Designing a minibinder against a DUF3455 domain-containing protein

The site on this DUF3455 domain-containing protein, from a Deltaproteobacteria bacterium, poses a problem of mixed chemistry. Its strands and loops present prolines, leucines and alanines among charged side chains and exposed backbone. A binder has to cover the nonpolar patches while giving the polar groups suitable partners. All structures and binding outcomes here are in silico predictions from a model, not measurements.

Target sequence: MQARSTALLVCMIGCAKPGATPLPEGAHGPAAHPAGLVAPTVPPELAVPEGNKLSFMAAAKGVQIYESAADAGGTPAWKLHAPRADLVDDSGASVGSHYGGVDKGLPAGPYWEAKDGSRVHGAKPASVPNPGSIPLLRLEAADTSGNGVFSKVAFIHRLDTTGGAAPAGACDAGKQTEVVYTAKYYFYSTP

Starting binder: QNMTEEEKEKEKEKMEKEQEEAMKELMEAMKKNPGDIKTIMKKMKKLKFLIKNFNIFLWNMIYQ

Predicted starting complex, target first:
Amino acid sequence: MQARSTALLVCMIGCAKPGATPLPEGAHGPAAHPAGLVAPTVPPELAVPEGNKLSFMAAAKGVQIYESAADAGGTPAWKLHAPRADLVDDSGASVGSHYGGVDKGLPAGPYWEAKDGSRVHGAKPASVPNPGSIPLLRLEAADTSGNGVFSKVAFIHRLDTTGGAAPAGACDAGKQTEVVYTAKYYFYSTP
Amino acid sequence: QNMTEEEKEKEKEKMEKEQEEAMKELMEAMKKNPGDIKTIMKKMKKLKFLIKNFNIFLWNMIYQ
């Protein structure tokens, strides 16, 4: 009986180390990212303050979720509830998700979460219209959590938007609908 | 009809305070008499209503 406990101990020693060593310092861990990151040119209204460096980018493929609701005494209209999108890299592989806080039991507003578990909550938007789609945005990070690509994000761009705008016409109160959108998100971190 | 940016921020702060008050009232009711399910459920429904209204306001008046 004691010999089997010894065998388990050897197995646990052999398994305990792989995940703890390479991630924070691994030059070869999550790829050589900085070499491929080019900050976009944006209108002055969306300028990111100096001292913030582009640290991550992803395309978004997903939906804007609308719910039909009326203002007091008014006719129901489509109101934005939250986004739901997959964040993808240039190969189309999933690298994270984008969602509204209330759908996750968090404070209202936009959240981006990476596969490494790090998360950023956006606030204080500046916007520029993009005709035919949802607007271009710059957001300031309200908070971050976890250890990873979003841990030090201070500003976020939503650019190159397509679709996502509310449907035209009447709606039945309480119904939800999803409107497809795409965008490119750029994340800027403090050093 | 359309709110200024200052009016939007003031309304946001008002709605945040309403949610904070409703949460405090719910927590106080649960502490005072955890068996008073009718009162607790009523306060939970009020809080849920305020959270929903704030979410609509935020996404449609602030984040448009």

The binder has 64 residues and meets the target through its second helix and the short tail that follows. Each round mutates the parent, meaning the best binder so far, and is compared with it.

Round 1 is K52E/N60R/Q64R. In the parent, Lys52 forms a salt bridge with target Glu67, Asn60 rests on target Lys79 and Leu80 and hydrogen-bonds to the Leu80 backbone, and Gln64 grazes target Pro135. Once these mutations are introduced, the design is predicted to become a far weaker binder. The model cannot place it reliably. Charge repulsion is a plausible cause, since the mutations would put an acid beside target Glu67 and a base beside target Lys79.

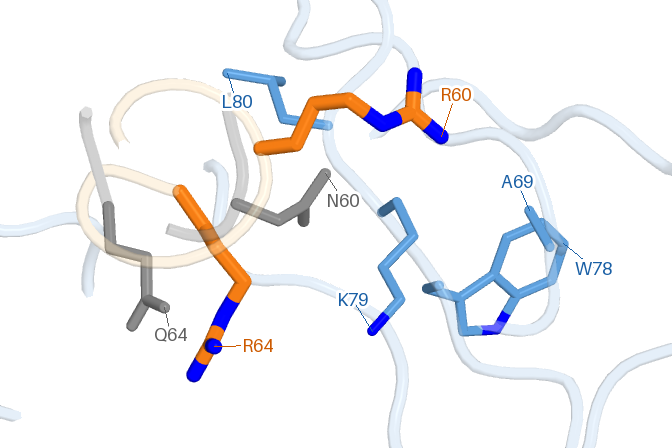
Q64R and N60R near target Trp78, Lys79 and Leu80, with old side chains in gray, new ones in orange and target residues in blue. Here and below, any dashes link polar atoms that lie close in one sampled model; some don't hold up in repeat predictions, and the text doesn't count them.

Round 2 is N55Q/Q64N. Binder Asn55 hydrogen-bonds to both the backbone and side chain of target His81 and lies against target Val102, while binder Gln64 is peripheral. The pair likely disfavors complex formation strongly, and no dependable structure emerges. Glutamine keeps the amide at 55 but adds a carbon, which may spoil the hydrogen-bond geometry.

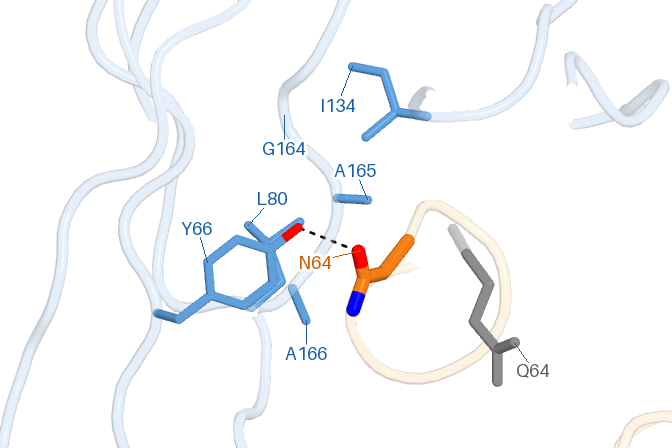
Q64N with target Tyr66, Leu80 and Ile134.

Round 3 is F54Q/W59Y. Binder Phe54 sits on target Ala108. Binder Trp59 covers target Leu80 through Pro83, Gly109 and Pro110, and hydrogen-bonds to the His81 backbone. Predicted engagement of the target by this variant wanes sharply. Its placement is uncertain, but both mutations make the side chain more polar, which may suit these largely nonpolar patches poorly.

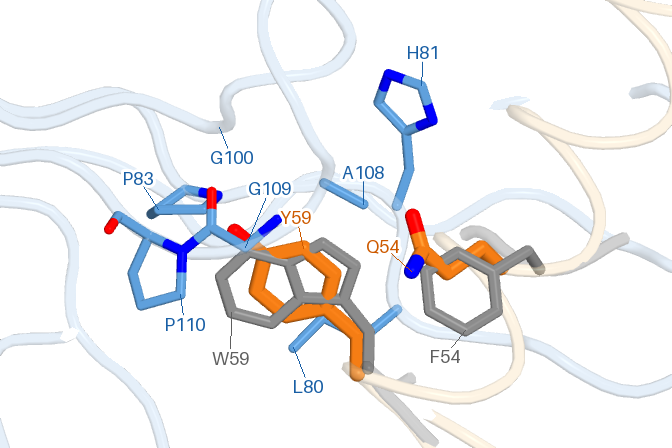
W59Y and F54Q near target Leu80, His81, Ala108 and Pro110.

Round 4 is I51V/N60Q/Y63L. Binder Ile51 brushes target Val102, and binder Asn60 bonds to the target Leu80 backbone. Binder Tyr63 lies on target Pro110, Ala123, Pro125 and Leu139 and hydrogen-bonds to the Gly122 backbone. From what the model says, the combination likely diminishes binding greatly. With no trustworthy complex to inspect, one guess is that two backbone bonds suffer together, as leucine lacks a hydroxyl and glutamine shifts the amide.

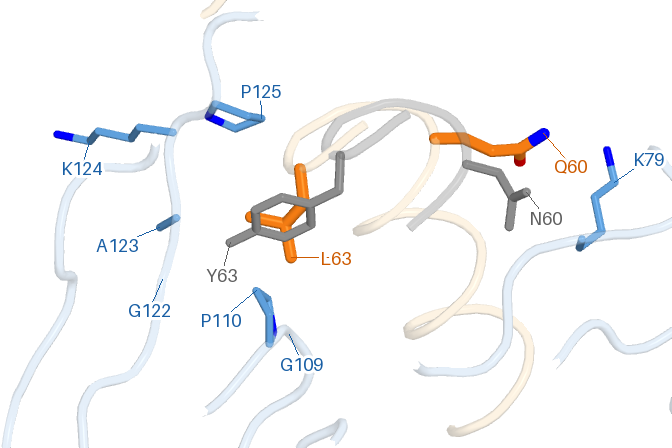
Y63L and N60Q near target Lys79, Pro110, Gly122 and Pro125.

Round 5 is I51F/K52V/L58M. In the parent, Ile51 skims target Val102, Lys52 pairs with target Glu67 and Leu58 leans on target Ala108. If you make these mutations, predicted binding drops steeply, and the binder finds no convincing position. Valine cannot form the salt bridge and is a poor helix former, though the other two changes may contribute.

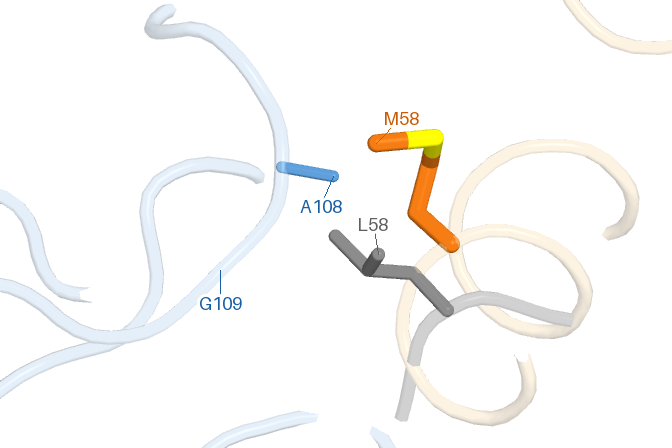
L58M beside target Ala108 and Gly109.

Round 6 is N55E/L58D, replacing the binder residues that bond to target His81 and cover target Ala108. The mutant should bind far less avidly than the parent, and its docking is unresolved. The glutamate side chain cannot donate a hydrogen bond as asparagine does, and burying aspartate against alanine would probably be costly.

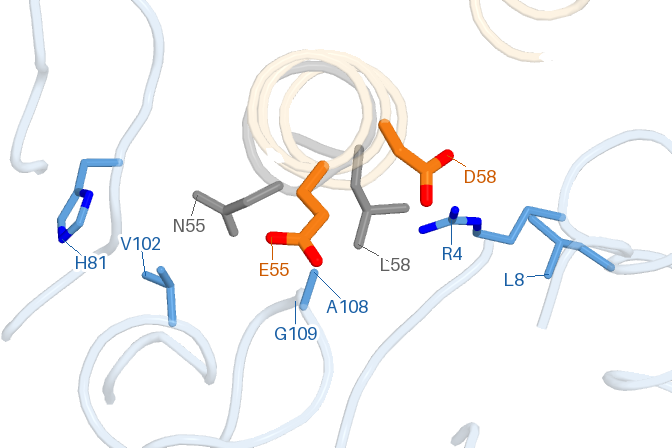
N55E and L58D near target His81, Val102 and Ala108.

Round 7 is I56F/N60D/Y63H. In the parent, Ile56 touches only target Lys79, Asn60 meets target Lys79 and Leu80, and Tyr63 occupies the patch around target Pro110 and Pro125. Once the three are introduced, the design is predicted to become a tighter binder, and it is the new parent.

The binder shifts on the target. Its Phe56 spreads over target Glu67, Ala69, Lys79 and Leu80, and its Asp60 forms a salt bridge with Lys79. His63 moves to target Ile134 and Pro135 and hydrogen-bonds to Arg158. Binder Ile62 gains target Pro110 and Leu137, while binder Trp59 stops packing against target His81. Broader aromatic coverage and complementary charge could both help, but their shares cannot be separated.

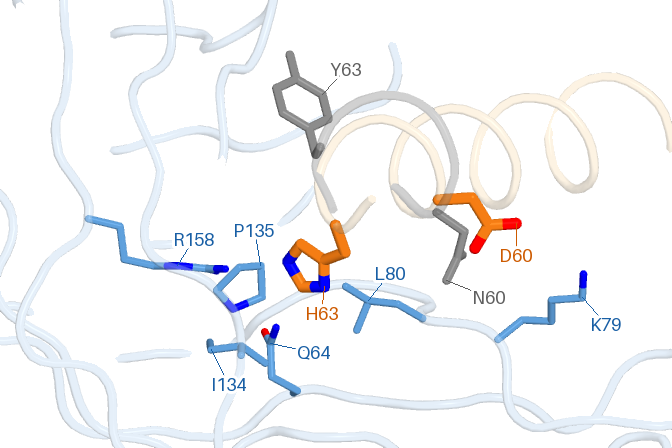
Y63H and N60D with target Lys79, Ile134, Pro135 and Arg158, the old binder overlaid on the new pose.

Round 8 is I62L/Q64L. Binder Ile62 contacts target Pro110, Pro125, Leu137 and Leu139, and binder Gln64 only skims target Ser127. The pair likely disfavors complex formation. Leu62 gains target Ala123 but leaves both target leucines, and Leu64 picks up Leu137. Binder Trp59 regains target His81, but the Asp60 salt bridge disappears, as do the His63 contacts with target Ile134 and Pro135. In this background, the new packing apparently fails to repay those losses.

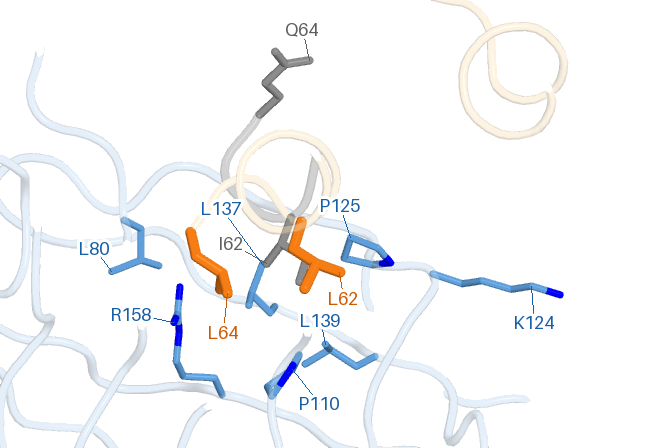
I62L and Q64L near target Pro110, Pro125, Leu137 and Leu139.

Round 9 is N55Y/I62F. Binder Asn55 still bonds to the target His81 backbone beside Val102, and binder Ile62 sits among the target's prolines and leucines. Modelled engagement by this variant falls off severely, leaving no reliable complex. Two aromatic rings may be too bulky here, and tyrosine also removes the amide at 55.

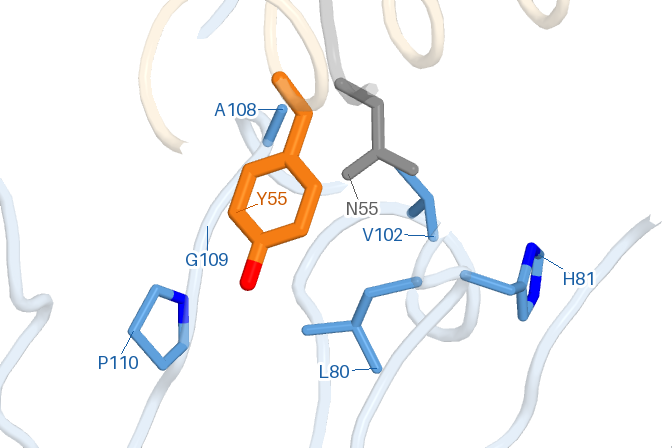
N55Y near target His81, Val102 and Ala108.

Round 10 is F56Q/I62T. Binder Phe56 spans the target patch around Ala69 and Lys79, and binder Ile62 the one around Pro125. From what the model says, these mutations likely diminish binding by a wide margin. The binder's position is left in doubt, plausibly because two hydrophobic anchors turn polar at once.

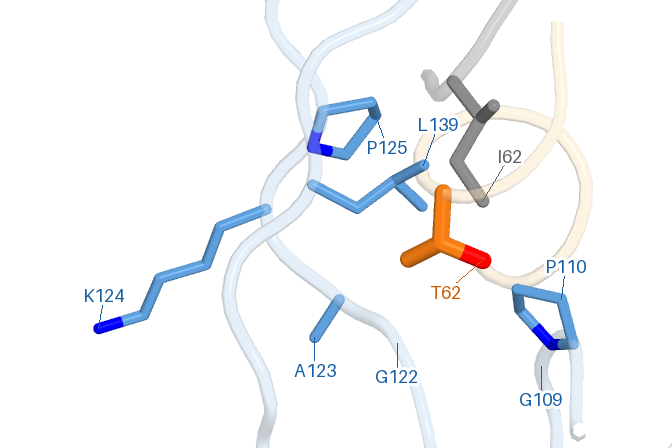
I62T near target Pro110, Ala123, Pro125 and Leu139.

Round 11 is M61I/I62L/Q64L, which adds to the round 8 pair a change at binder Met61, a residue that just reaches target Pro125. If you make all three, predicted binding goes down. Ile61 stays marginal, and Leu62 packs as in round 8. Binder Leu64 contacts target Pro110 and Leu137 and makes a backbone hydrogen bond with the target's own Gln64. The same Asp60 and His63 contacts are lost, so M61I does not rescue the pair.

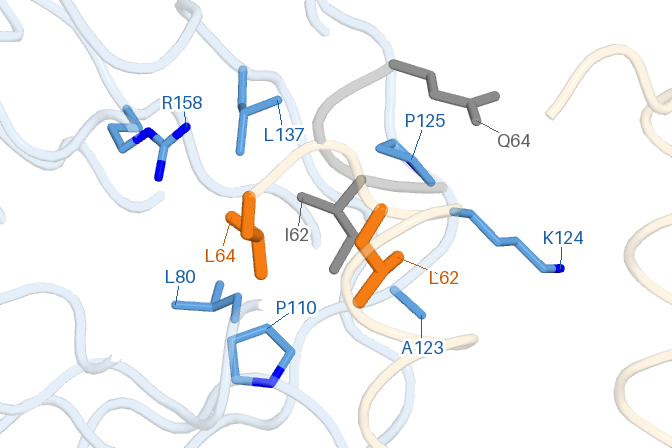
I62L and Q64L with target Pro110, Ala123, Pro125 and Leu137.

Round 12 is L58I/W59L/I62L. In the parent, Leu58 rests on target Ala108, Trp59 covers the target from Leu80 to Pro110 and bonds to the His81 backbone, and Ile62 reaches target Leu137 and Leu139. This mutant should bind more avidly than the parent, and it takes the parent's place.

Ile58 keeps target Ala108, Leu59 touches target Leu80, His81 and Gly109, and Leu62 lies on target Pro110, Ala123 and Pro125. Binder His63 moves to target Pro125 and Ser127, and binder Lys52 packs against target Glu67. The tryptophan's hydrogen bond and the Asp60 salt bridge are both gone, so the contacts do not readily explain the gain. Perhaps a smaller residue at 59 lets Leu62 and the tail settle better than they did beside tryptophan.

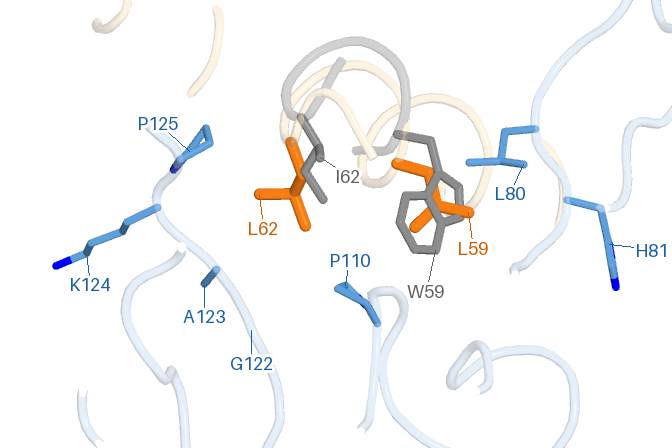
W59L and I62L near target Leu80, His81, Pro110 and Pro125.

Round 13 is M61I/Q64L. Binder Met61 grazes target Pro125. Binder Gln64 now packs against target Leu80 and Pro110, hydrogen-bonds to His98 and makes backbone bonds with target Gln64 and Arg158. Once both mutations are introduced, the design is predicted to become a tighter binder, and it is carried forward.

Ile61 remains at the margin. Leu64 gives up the bond to target His98 but keeps the backbone bonds and adds target Pro83. With the tail in this position, leucine probably suits the nonpolar surroundings better, although a contribution from M61I cannot be excluded.

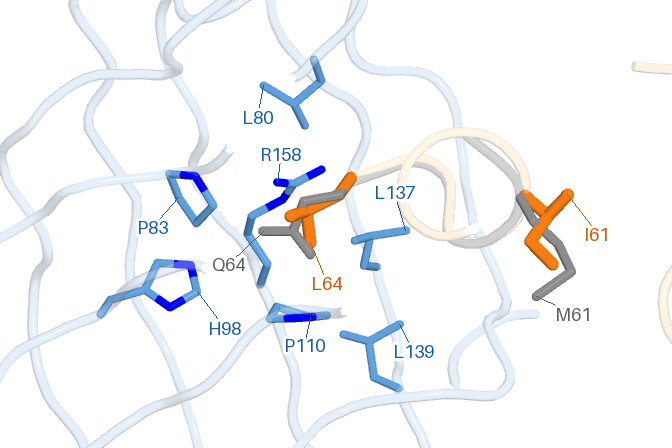
Q64L and M61I with target Leu80, Pro83, His98, Pro110 and Arg158.

Round 14 is N55Y/I58L/L64Q. In the parent, Asn55 bonds to the target His81 backbone, Ile58 covers target Ala108 and Leu64 sits among target Leu80, Pro83 and Pro110. The set likely disfavors complex formation heavily, and no credible binding mode appears. Both Leu58 and Gln64 occur in earlier parents, so suspicion falls mainly on the tyrosine.

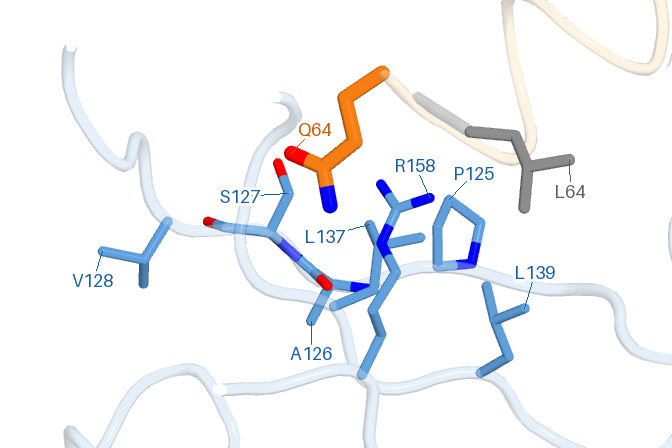
L64Q near target Pro125, Ser127 and Leu137, the variant overlaid on the earlier design's pose.

Round 15 is I58L/L59M/L64Q, making the same two reversions and replacing binder Leu59, which contacts target Leu80, His81 and Gly109. Predicted engagement by this variant wanes. Leu58 keeps target Ala108, Met59 trades target His81 for Ala82, and binder Phe56 gains His81. Binder Gln64 retains its backbone bonds but loses target Leu80 and Pro83, which may account for the decline. The milder loss than in round 14 further implicates Tyr55.

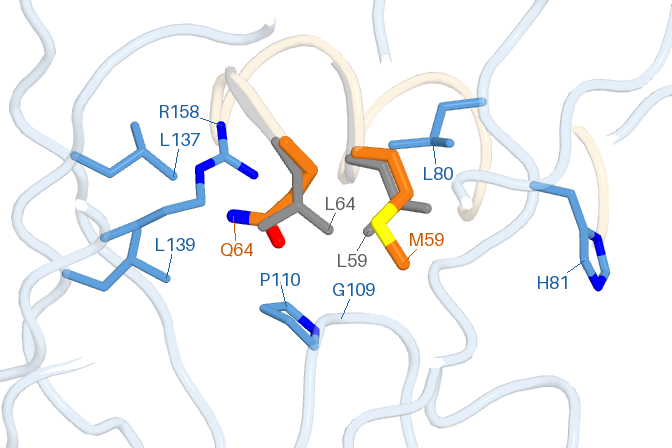
L64Q and L59M near target Leu80, His81, Pro110 and Arg158.

Round 16 is N55Y/L59M/H63Y. Binder Asn55 and Leu59 both meet target His81, while binder His63 touches target Ser127 and makes a backbone bond with Arg158. From what the model says, the combination likely diminishes binding greatly.

Tyr55 exchanges the target His81 bond for one to the Leu106 backbone, and Met59 also leaves His81. Tyr63 packs widely, including against target Leu80, Pro83, Pro110 and Trp112, and hydrogen-bonds to His98 and Tyr185. Binder Leu64 loses target Pro83, Pro110 and its bond to target Gln64. The tyrosine at 63 seems to displace Leu64, and its many contacts apparently cannot offset the losses there and at His81.

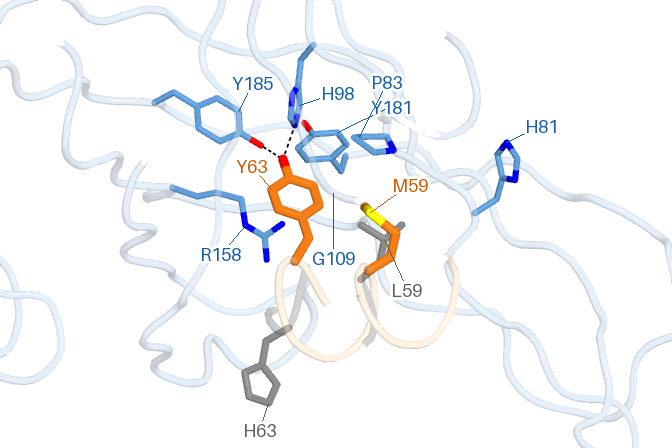
H63Y and L59M near target His81, Pro83, His98 and Tyr185.

The best design is the parent from round 13, carrying I56F/L58I/W59L/N60D/M61I/I62L/Y63H/Q64L. It is predicted to bind far better than the starting design, with a confidently modelled interface.

Final binder: QNMTEEEKEKEKEKMEKEQEEAMKELMEAMKKNPGDIKTIMKKMKKLKFLIKNFNFFILDILHL

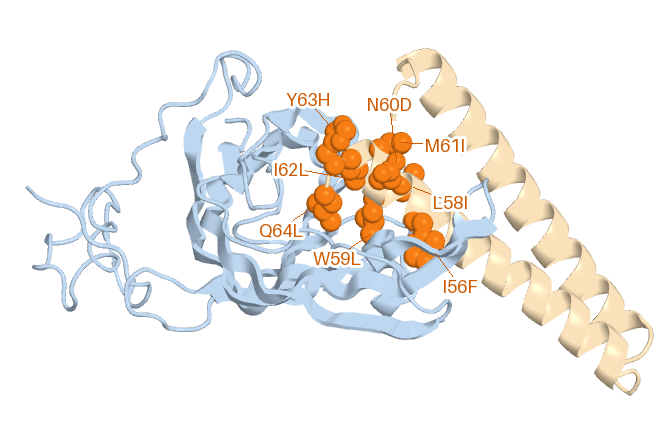
The final complex, with the target in pale blue, the binder in pale orange and side chains that differ from the start as orange spheres.

The predictions favor a hydrophobic helix face held by a few well-placed polar contacts. On the binder, that means an aromatic ring at 56 over target Ala69, Lys79 and Leu80, and nonpolar residues at 54 and 58 against target Ala108. Leucines at 59, 62 and 64 together cover the target around Leu80, Pro83, Pro110 and Pro125. The preferred polar residues are Lys52 opposite target Glu67, Asn55 at the target His81 backbone, and His63 in a tail that makes backbone bonds with target Gln64 and Arg158. Binder positions 60 and 61 carry little of the final interface.

The predictions disfavor like charges facing target Glu67 or Lys79, polar replacements for the helix's hydrophobic anchors, and longer or bulkier residues at binder position 55. Each of these lessons comes from combined mutations, and context matters: leucines at 62 and 64 accompany predicted losses beside Trp59, yet both belong to the best design alongside Leu59.